Designing a minibinder for an Rrf2 family regulator

The target is an Rrf2 family transcriptional regulator from Candidatus Glassbacteria.

Target sequence: MHFSAQEEYGLRCVLQLAKNFGGEAVTARQISESELISLDYVHKLLGILKRKGLIESTRGIKGGFRLKGEPQKITVCDVLQMLSSELNSDGHCTKFSRKKLQACRGTVDCDVKLFWDTVFRFYEEFGSKVTILDLIEKKIPSIHVSY

Starting binder: DEEDEEEDEAFEEYAYNIADEVYELGIEKGYLSENDEDPYDVVKKFLKENREAIKAIARELAAQ

Structure prediction before any mutation:
């Protein structure tokens, strides 16, 4: 399973903003320098996040960007869904969708499907429970997978 | 002129921070046309060609 460059670098941008939550706004240049991502690409990533409503630009020529919500209320799944090119109309994280697995394996028996369904359910529950604050504080919650 | 150049650079960065808004207002004012390009790329290109127009748009948005 691979994350796109947009998903990976966009998540890094979100983490930089979250580290400064409650403090001064973070500039695109600061993120570019900290994460070693081109300034052009940072601006495009921040543009996506702003259009999706996750971040806002601050007023004035000395401004920057900040999160619009608290890091403990934003999940990794939320961020990946905003950065994904694949949209889910019901708001679920499509990265781990069972439908995507079935499309790739149209001839596979139920036994193999059960294995992959379990794996993707685990990733769904994990991504839905890990917050941006958890990543900053390096705390990964215990996850119990249900069938 | 150092002060003017420094202010221009900060103002350009602000225009990039609000590129979507600059892009939409630029279309409304007739400076820009709708296309599929990222608003940042459009604003960056237009800044090279028409800095005073972009600065005027961004100044107007800053006043709001």
């Amino acid at each position: 399973m691979h994350f796109s460059a947009q998903e990976e670098y966009g998540l890094r941008c979100v983490l930089q903003l979250a580290k400064n939550f409650g403090g001064e706004a973070v500039t695109a240049r600061q993120i570019s320098e900290s994460e070693l991502i081109s300034l052009d690409y940072v601006h495009k990533l921040l543009g996506i996040l702003k259009r999706k409503g996750l971040i806002e630009s601050t007023r004035g020529i000395k401004g920057g960007f900040r999160l619009k919500g608290e890091p403990q209320k934003i999940t990794v799944c939320d961020v990946l869904q905003m950065l994904s090119s694949e949209l889910n109309s019901d708001g679920h994280c499509t990265k781990f969708s069972r439908k995507k697995l079935q499309a790739c394996r149209g001839t596979v028996d139920c036994d193999v499907k059960l294995f992959w369904d379990t794996v993707f359910r685990f990733y769904e529950e994990f991504g839905s429970k890990v917050t941006i604050l958890d990543l900053i504080e390096k705390k990964i919650p215990s996850i119990h997978v249900s069938y | 002129d150092e002060e003017d150049e420094e202010e221009d650079e900060a103002f350009e960065e602000y225009a990039y921070n609000i590129a979507d808004e600059v892009y939409e207002l630029g279309i409304e004012k007739g400076y820009l046309s709708e296309n599929d390009e990222d608003p940042y790329d459009v604003v960056k290109k237009f800044l090279k060609e028409n800095r005073e127009a972009i600065k005027a748009i961004a100044r107007e948005l800053a006043a709001q």

Nothing here is measured: all structures and effects on binding are computed predictions.

1. The binder's N17 hydrogen-bonds through its backbone to target K50 and rests against F65, while its Y40 hydrogen-bonds to target D40 and lies against D40, H43 and K44. Would N to W at position 17 plus Y to N at position 40 be preferred over the start? No, predicted binding is far worse, so the start remains the working design. The variant has no reliable placement, possibly because tryptophan crowds one site and asparagine underfills the other.

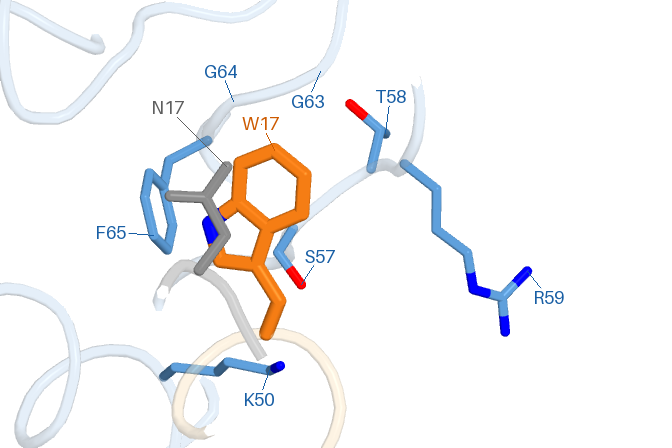
N to W at position 17 near target K50 and F65, with the old side chain gray, the new one orange and target residues blue. Dashes in these pictures mark polar contacts in a single prediction; the text goes by what most predictions agree on, which may be fewer bonds.

2. Binder F11 touches target I61, and binder A62 has no steady contact. Is binding impaired by F to Y at position 11 and A to E at position 62? Not at all; predicted binding improves, and both replacements are kept. Y11 still touches target I61, while E62 meets target G60 and makes backbone-mediated hydrogen bonds with target R59 and I61. Binder Y14 gains a hydrogen bond to target G60's backbone. A better grip on this loop may explain the joint gain.

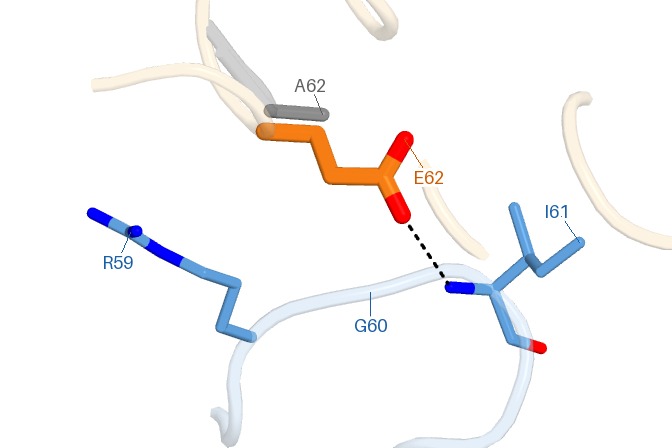
A to E at position 62 beside target R59, G60 and I61.

3. Binder Y14 covers target R59 through I61, and binder K44 forms a salt bridge with target D40. Which binds more tightly, the working design or a variant with Y to T at position 14 and K to N at position 44? The working design, by a large predicted margin. No clear complex emerges, plausibly because threonine cannot cover the loop and asparagine lacks the charge.

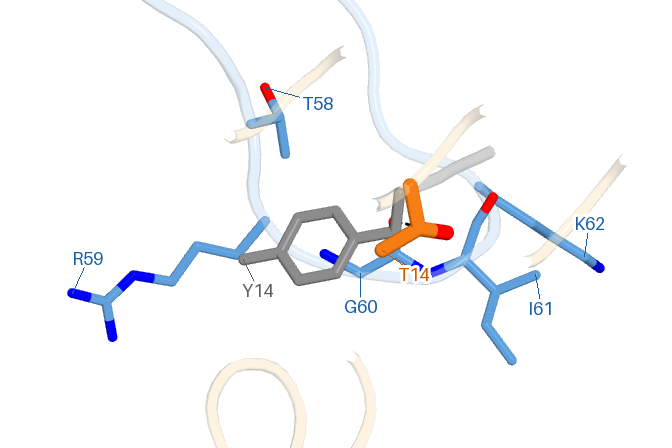
Y to T at position 14 beside target T58 through K62.

4. Neither D1 nor R59 of the binder steadily touches the target. Can a variant with D to G at position 1 and R to K at position 59 out-bind the working design? Yes, it is predicted to, and both replacements carry forward. The new residues also lack steady contacts, so the interface does not explain the gain.

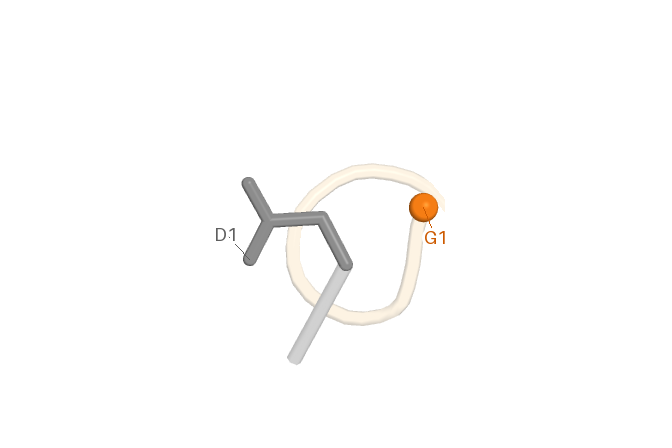
D to G at position 1, with no target residue nearby.

5. This trial changes K to R at position 29, N to T at 35, I to A at 54 and E to A at 62. Only E62 has steady contacts, with target R59 and G60. Would the variant be preferred? No; predicted binding is about equal, and the working design stays. A62 merely grazes target R59, and binder Y14 loses some of its hold on the loop. E62 may be dispensable, or the other replacements may compensate.

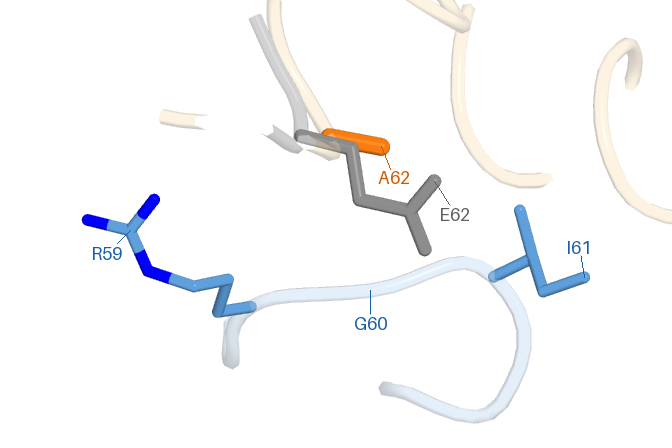
E to A at position 62 beside target R59, G60 and I61.

6. The replacements are Y to A at position 11, I to L at 18, E to G at 21 and E to K at 62. Y11 and E62 contact the target loop, I18 grazes target K50 and S57, and E21 pairs with target K50. Is binding impaired? Yes, severely in the prediction, which finds no dependable arrangement. Losing a ring and a salt bridge may contribute, as may lysine near target R59.

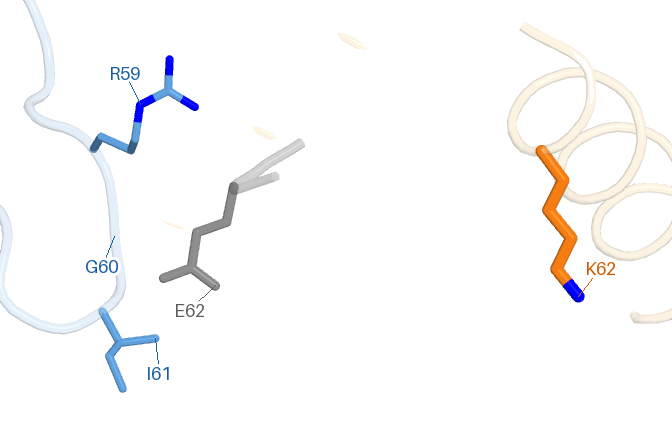
E to K at position 62, overlaid on the working design's pose, near target R59 through I61.

7. Binder Y23 and E52 make no steady target contact. Compare Y to K at position 23 plus E to A at position 52 with the working design: which binds more tightly? The working design is predicted to, by far. The variant cannot be placed reliably. Direct contacts do not explain this, though a change in the binder's fold might.

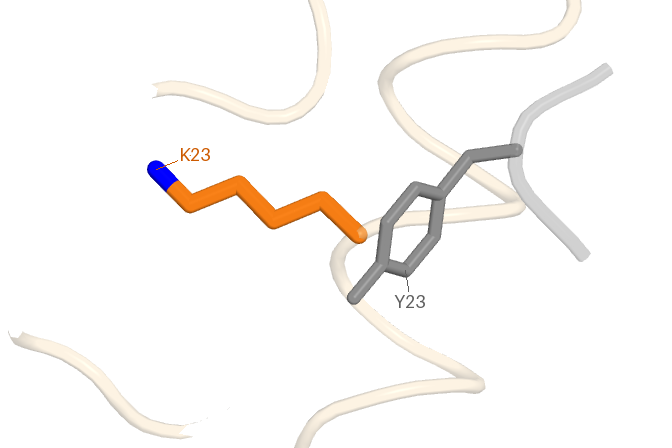
Y to K at position 23, overlaid on the working design's pose, with no target residue nearby.

8. This trial changes Y to G at position 14, D to N at 38, Y to V at 40 and E to K at 62. Y14 and E62 hold the target loop, D38 pairs with target R51, and Y40 covers target D40, H43 and K44. Can the variant out-bind the working design? No, it is predicted to fall far short. It finds no convincing fit, plausibly because two rings and a salt bridge vanish together.

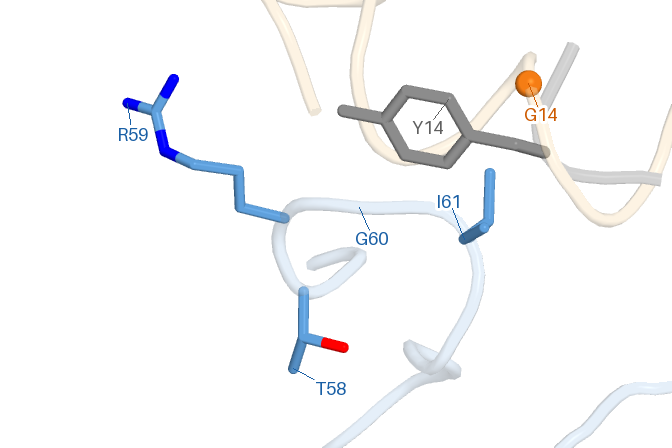
Y to G at position 14, overlaid on the working design's pose, near target T58 through I61.

9. The replacements are Y to K at position 23, L to A at 47, N to D at 50 and E to A at 52, all at sites without steady target contact. Would this variant be preferred? Yes, it is predicted to bind better and becomes the working design. None of the new residues steadily touches the target either. Adding the replacements at 47 and 50 reverses the outcome of trial 7, perhaps by altering how the binder's helices pack.

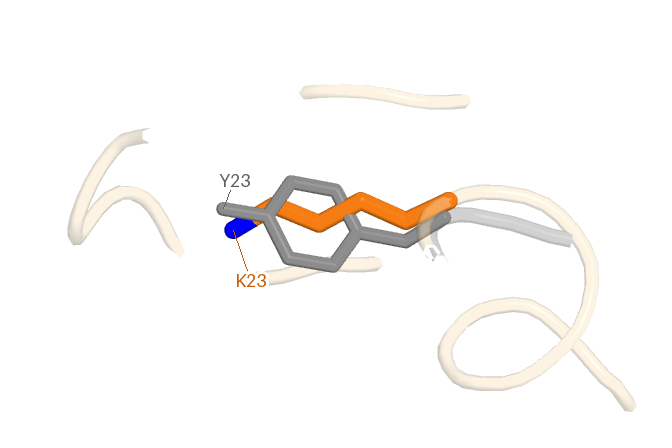
Y to K at position 23, with no target residue nearby.

10. Binder Y40 sits on target D40, H43 and K44, and binder E62 on target R59 and G60. Is binding impaired by Y to P at position 40 and E to T at position 62? Yes, predicted binding drops sharply, leaving no trustworthy complex. Proline removes the ring and may distort the binder's third helix, though its effect is not isolated.

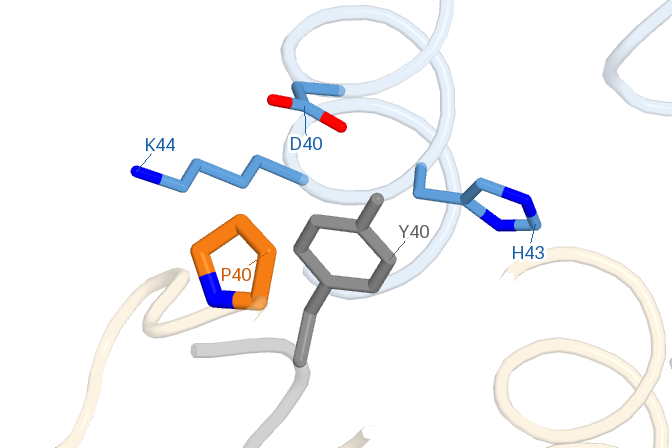
Y to P at position 40, overlaid on the working design's pose, near target D40, H43 and K44.

11. Binder Y40 holds that same helical patch, and binder Q64's backbone hydrogen-bonds to target R59. Which binds more tightly, the working design or a variant with Y to K at position 40 and Q to D at position 64? The prediction strongly favors the working design. K40 retains only target H43, and D64 just brushes target R59. Binder D41 loses its salt bridge to target K44, and binder E62 its bond to target R59. Both patches appear to loosen.

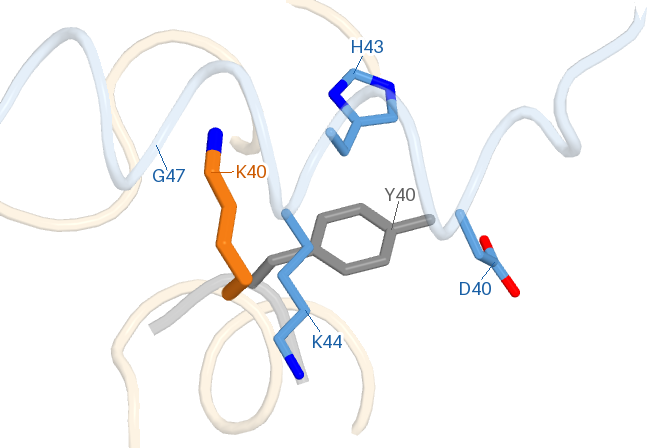
Y to K at position 40 near target D40, H43 and K44.

12. This trial changes Y to A at position 11, E to I at 13, I to V at 18 and Y to H at 40. Y11 touches target I61, E13 pairs with target R29, I18 grazes target K50 and S57, and Y40 covers the helical patch. Can the variant out-bind the working design? No, its computed binding is far weaker. H40 keeps tyrosine's partners and adds a bond to target D40's backbone, and V18 changes little. A11 and I13 scarcely reach the target, making them the likelier causes.

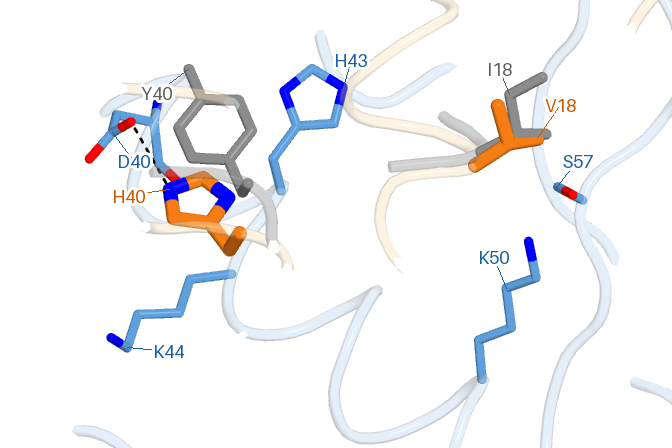
Y to H at position 40 and I to V at 18, near target D40, H43, K44, K50 and S57.

13. The replacements are E to Y at position 13, Y to S at 14, D to Y at 41 and Q to W at 64. E13 and D41 pair with target R29 and K44 respectively, while Y14 and Q64 hold the target loop. Would this variant be preferred? No, the working design is expected to bind far better. No reliable placement emerges, suggesting that these added rings cannot make up for Y14 and the salt bridges.

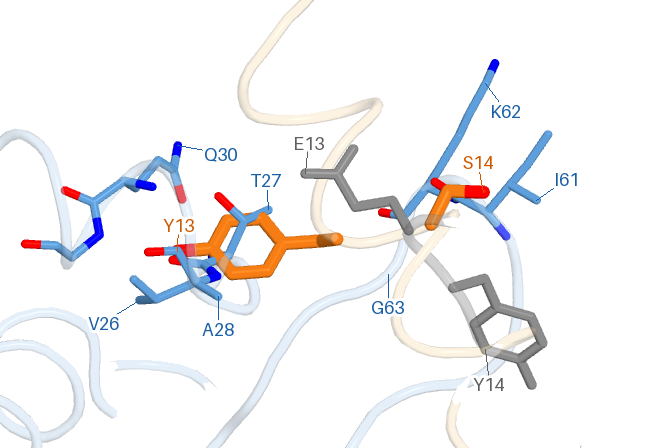
E to Y at position 13 and Y to S at 14, overlaid on the working design's pose, near target A28, Q30 and I61.

14. Binder D38 pairs with target R51, and binder E62 meets target R59 and G60. Is binding impaired by D to E at position 38 and E to F at position 62? Yes, the predicted loss is large. Yet both new residues keep those contacts, and E38 also reaches target K44. Binder Y14 loses its contact with target R59 and its bond to target G60, so the harm may be indirect.

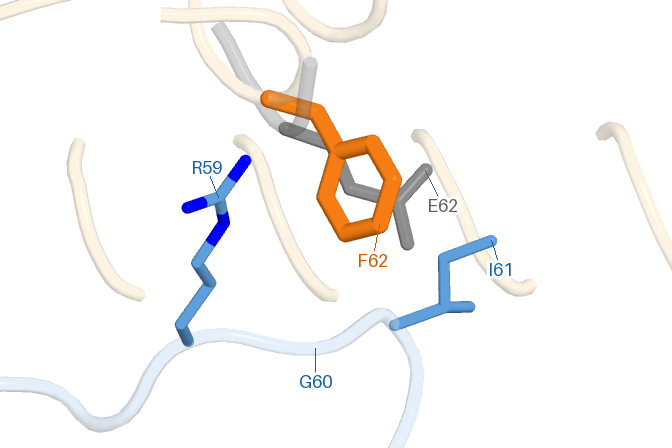
E to F at position 62 beside target R59, G60 and I61.

15. This trial changes E to D at position 13, Y to T at 16, I to E at 18 and D to Y at 38. E13 and D38 pair with target R29 and R51 respectively, Y16 rests on target H43, and I18 grazes target K50 and S57. Which binds more tightly, variant or working design? The working design, by a wide computed margin. The variant has no clear fit, perhaps through losing a ring and weakening the arginine pairings.

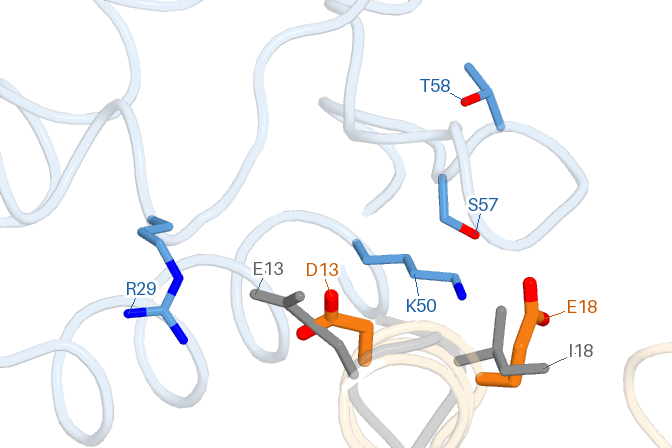
I to E at position 18 and E to D at 13, overlaid on the working design's pose, near target R29, K50 and S57.

16. The replacements are E to F at position 13, Y to E at 16, I to S at 18 and K to H at 44. In order, the old residues meet target R29, H43, K50 with S57 (lightly), and D40. Can the variant out-bind the working design? No, modelled binding falls far short, with no dependable complex. Lost salt bridges and lost aromatic contact are plausible causes.

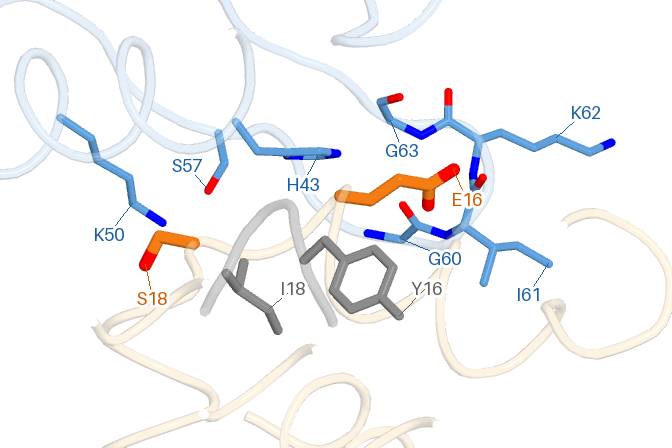
Y to E at position 16 and I to S at 18, overlaid on the working design's pose, near target H43, K50 and S57.

17. Binder Y11 touches target I61, and binder D41 pairs with target K44. Would Y to F at position 11 plus D to W at position 41 be preferred? No, the working design is predicted to bind better. F11 keeps its contact, but W41 leans on target D40 with no salt bridge, and binder Y40 loses target K44. This suggests position 41 as the cause without isolating it.

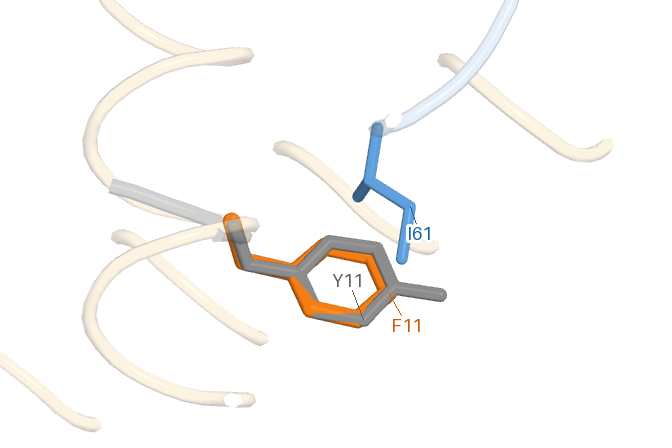
Y to F at position 11 beside target I61.

The best design combines the replacements from trials 2, 4 and 9 and is predicted to bind far better than the start, with a confidently modelled interface.

Final binder: GEEDEEEDEAYEEYAYNIADEVKELGIEKGYLSENDEDPYDVVKKFAKEDRAAIKAIAKELEAQ

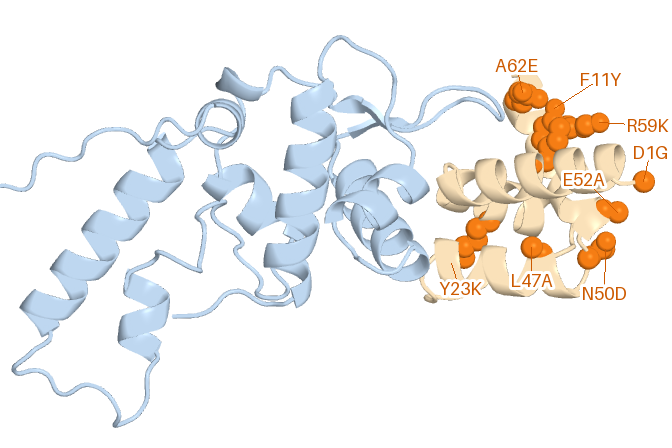
The final complex, with the target pale blue, the binder pale orange and side chains that differ from the start as orange spheres.

The predictions favor aromatic side chains on two patches. Binder Y11 and Y14 cover the target loop from R59 to I61, helped by binder A10, E62 and Q64, while binder Y16 and Y40 cover the target helix around H43. Binder N17 meets target K50 and F65. Complementary charges complete the interface: acids at binder positions 13, 20, 21, 38 and 41 face target R29, K44, K50 and R51, and binder K44 faces target D40.

The predictions disfavor shrinking those rings to small side chains, removing the paired charges, or combining extra bulk at binder positions 38 and 62. Because replacements always come in groups, each position's role is an inference. Positions away from the interface matter too, and are best judged in combination.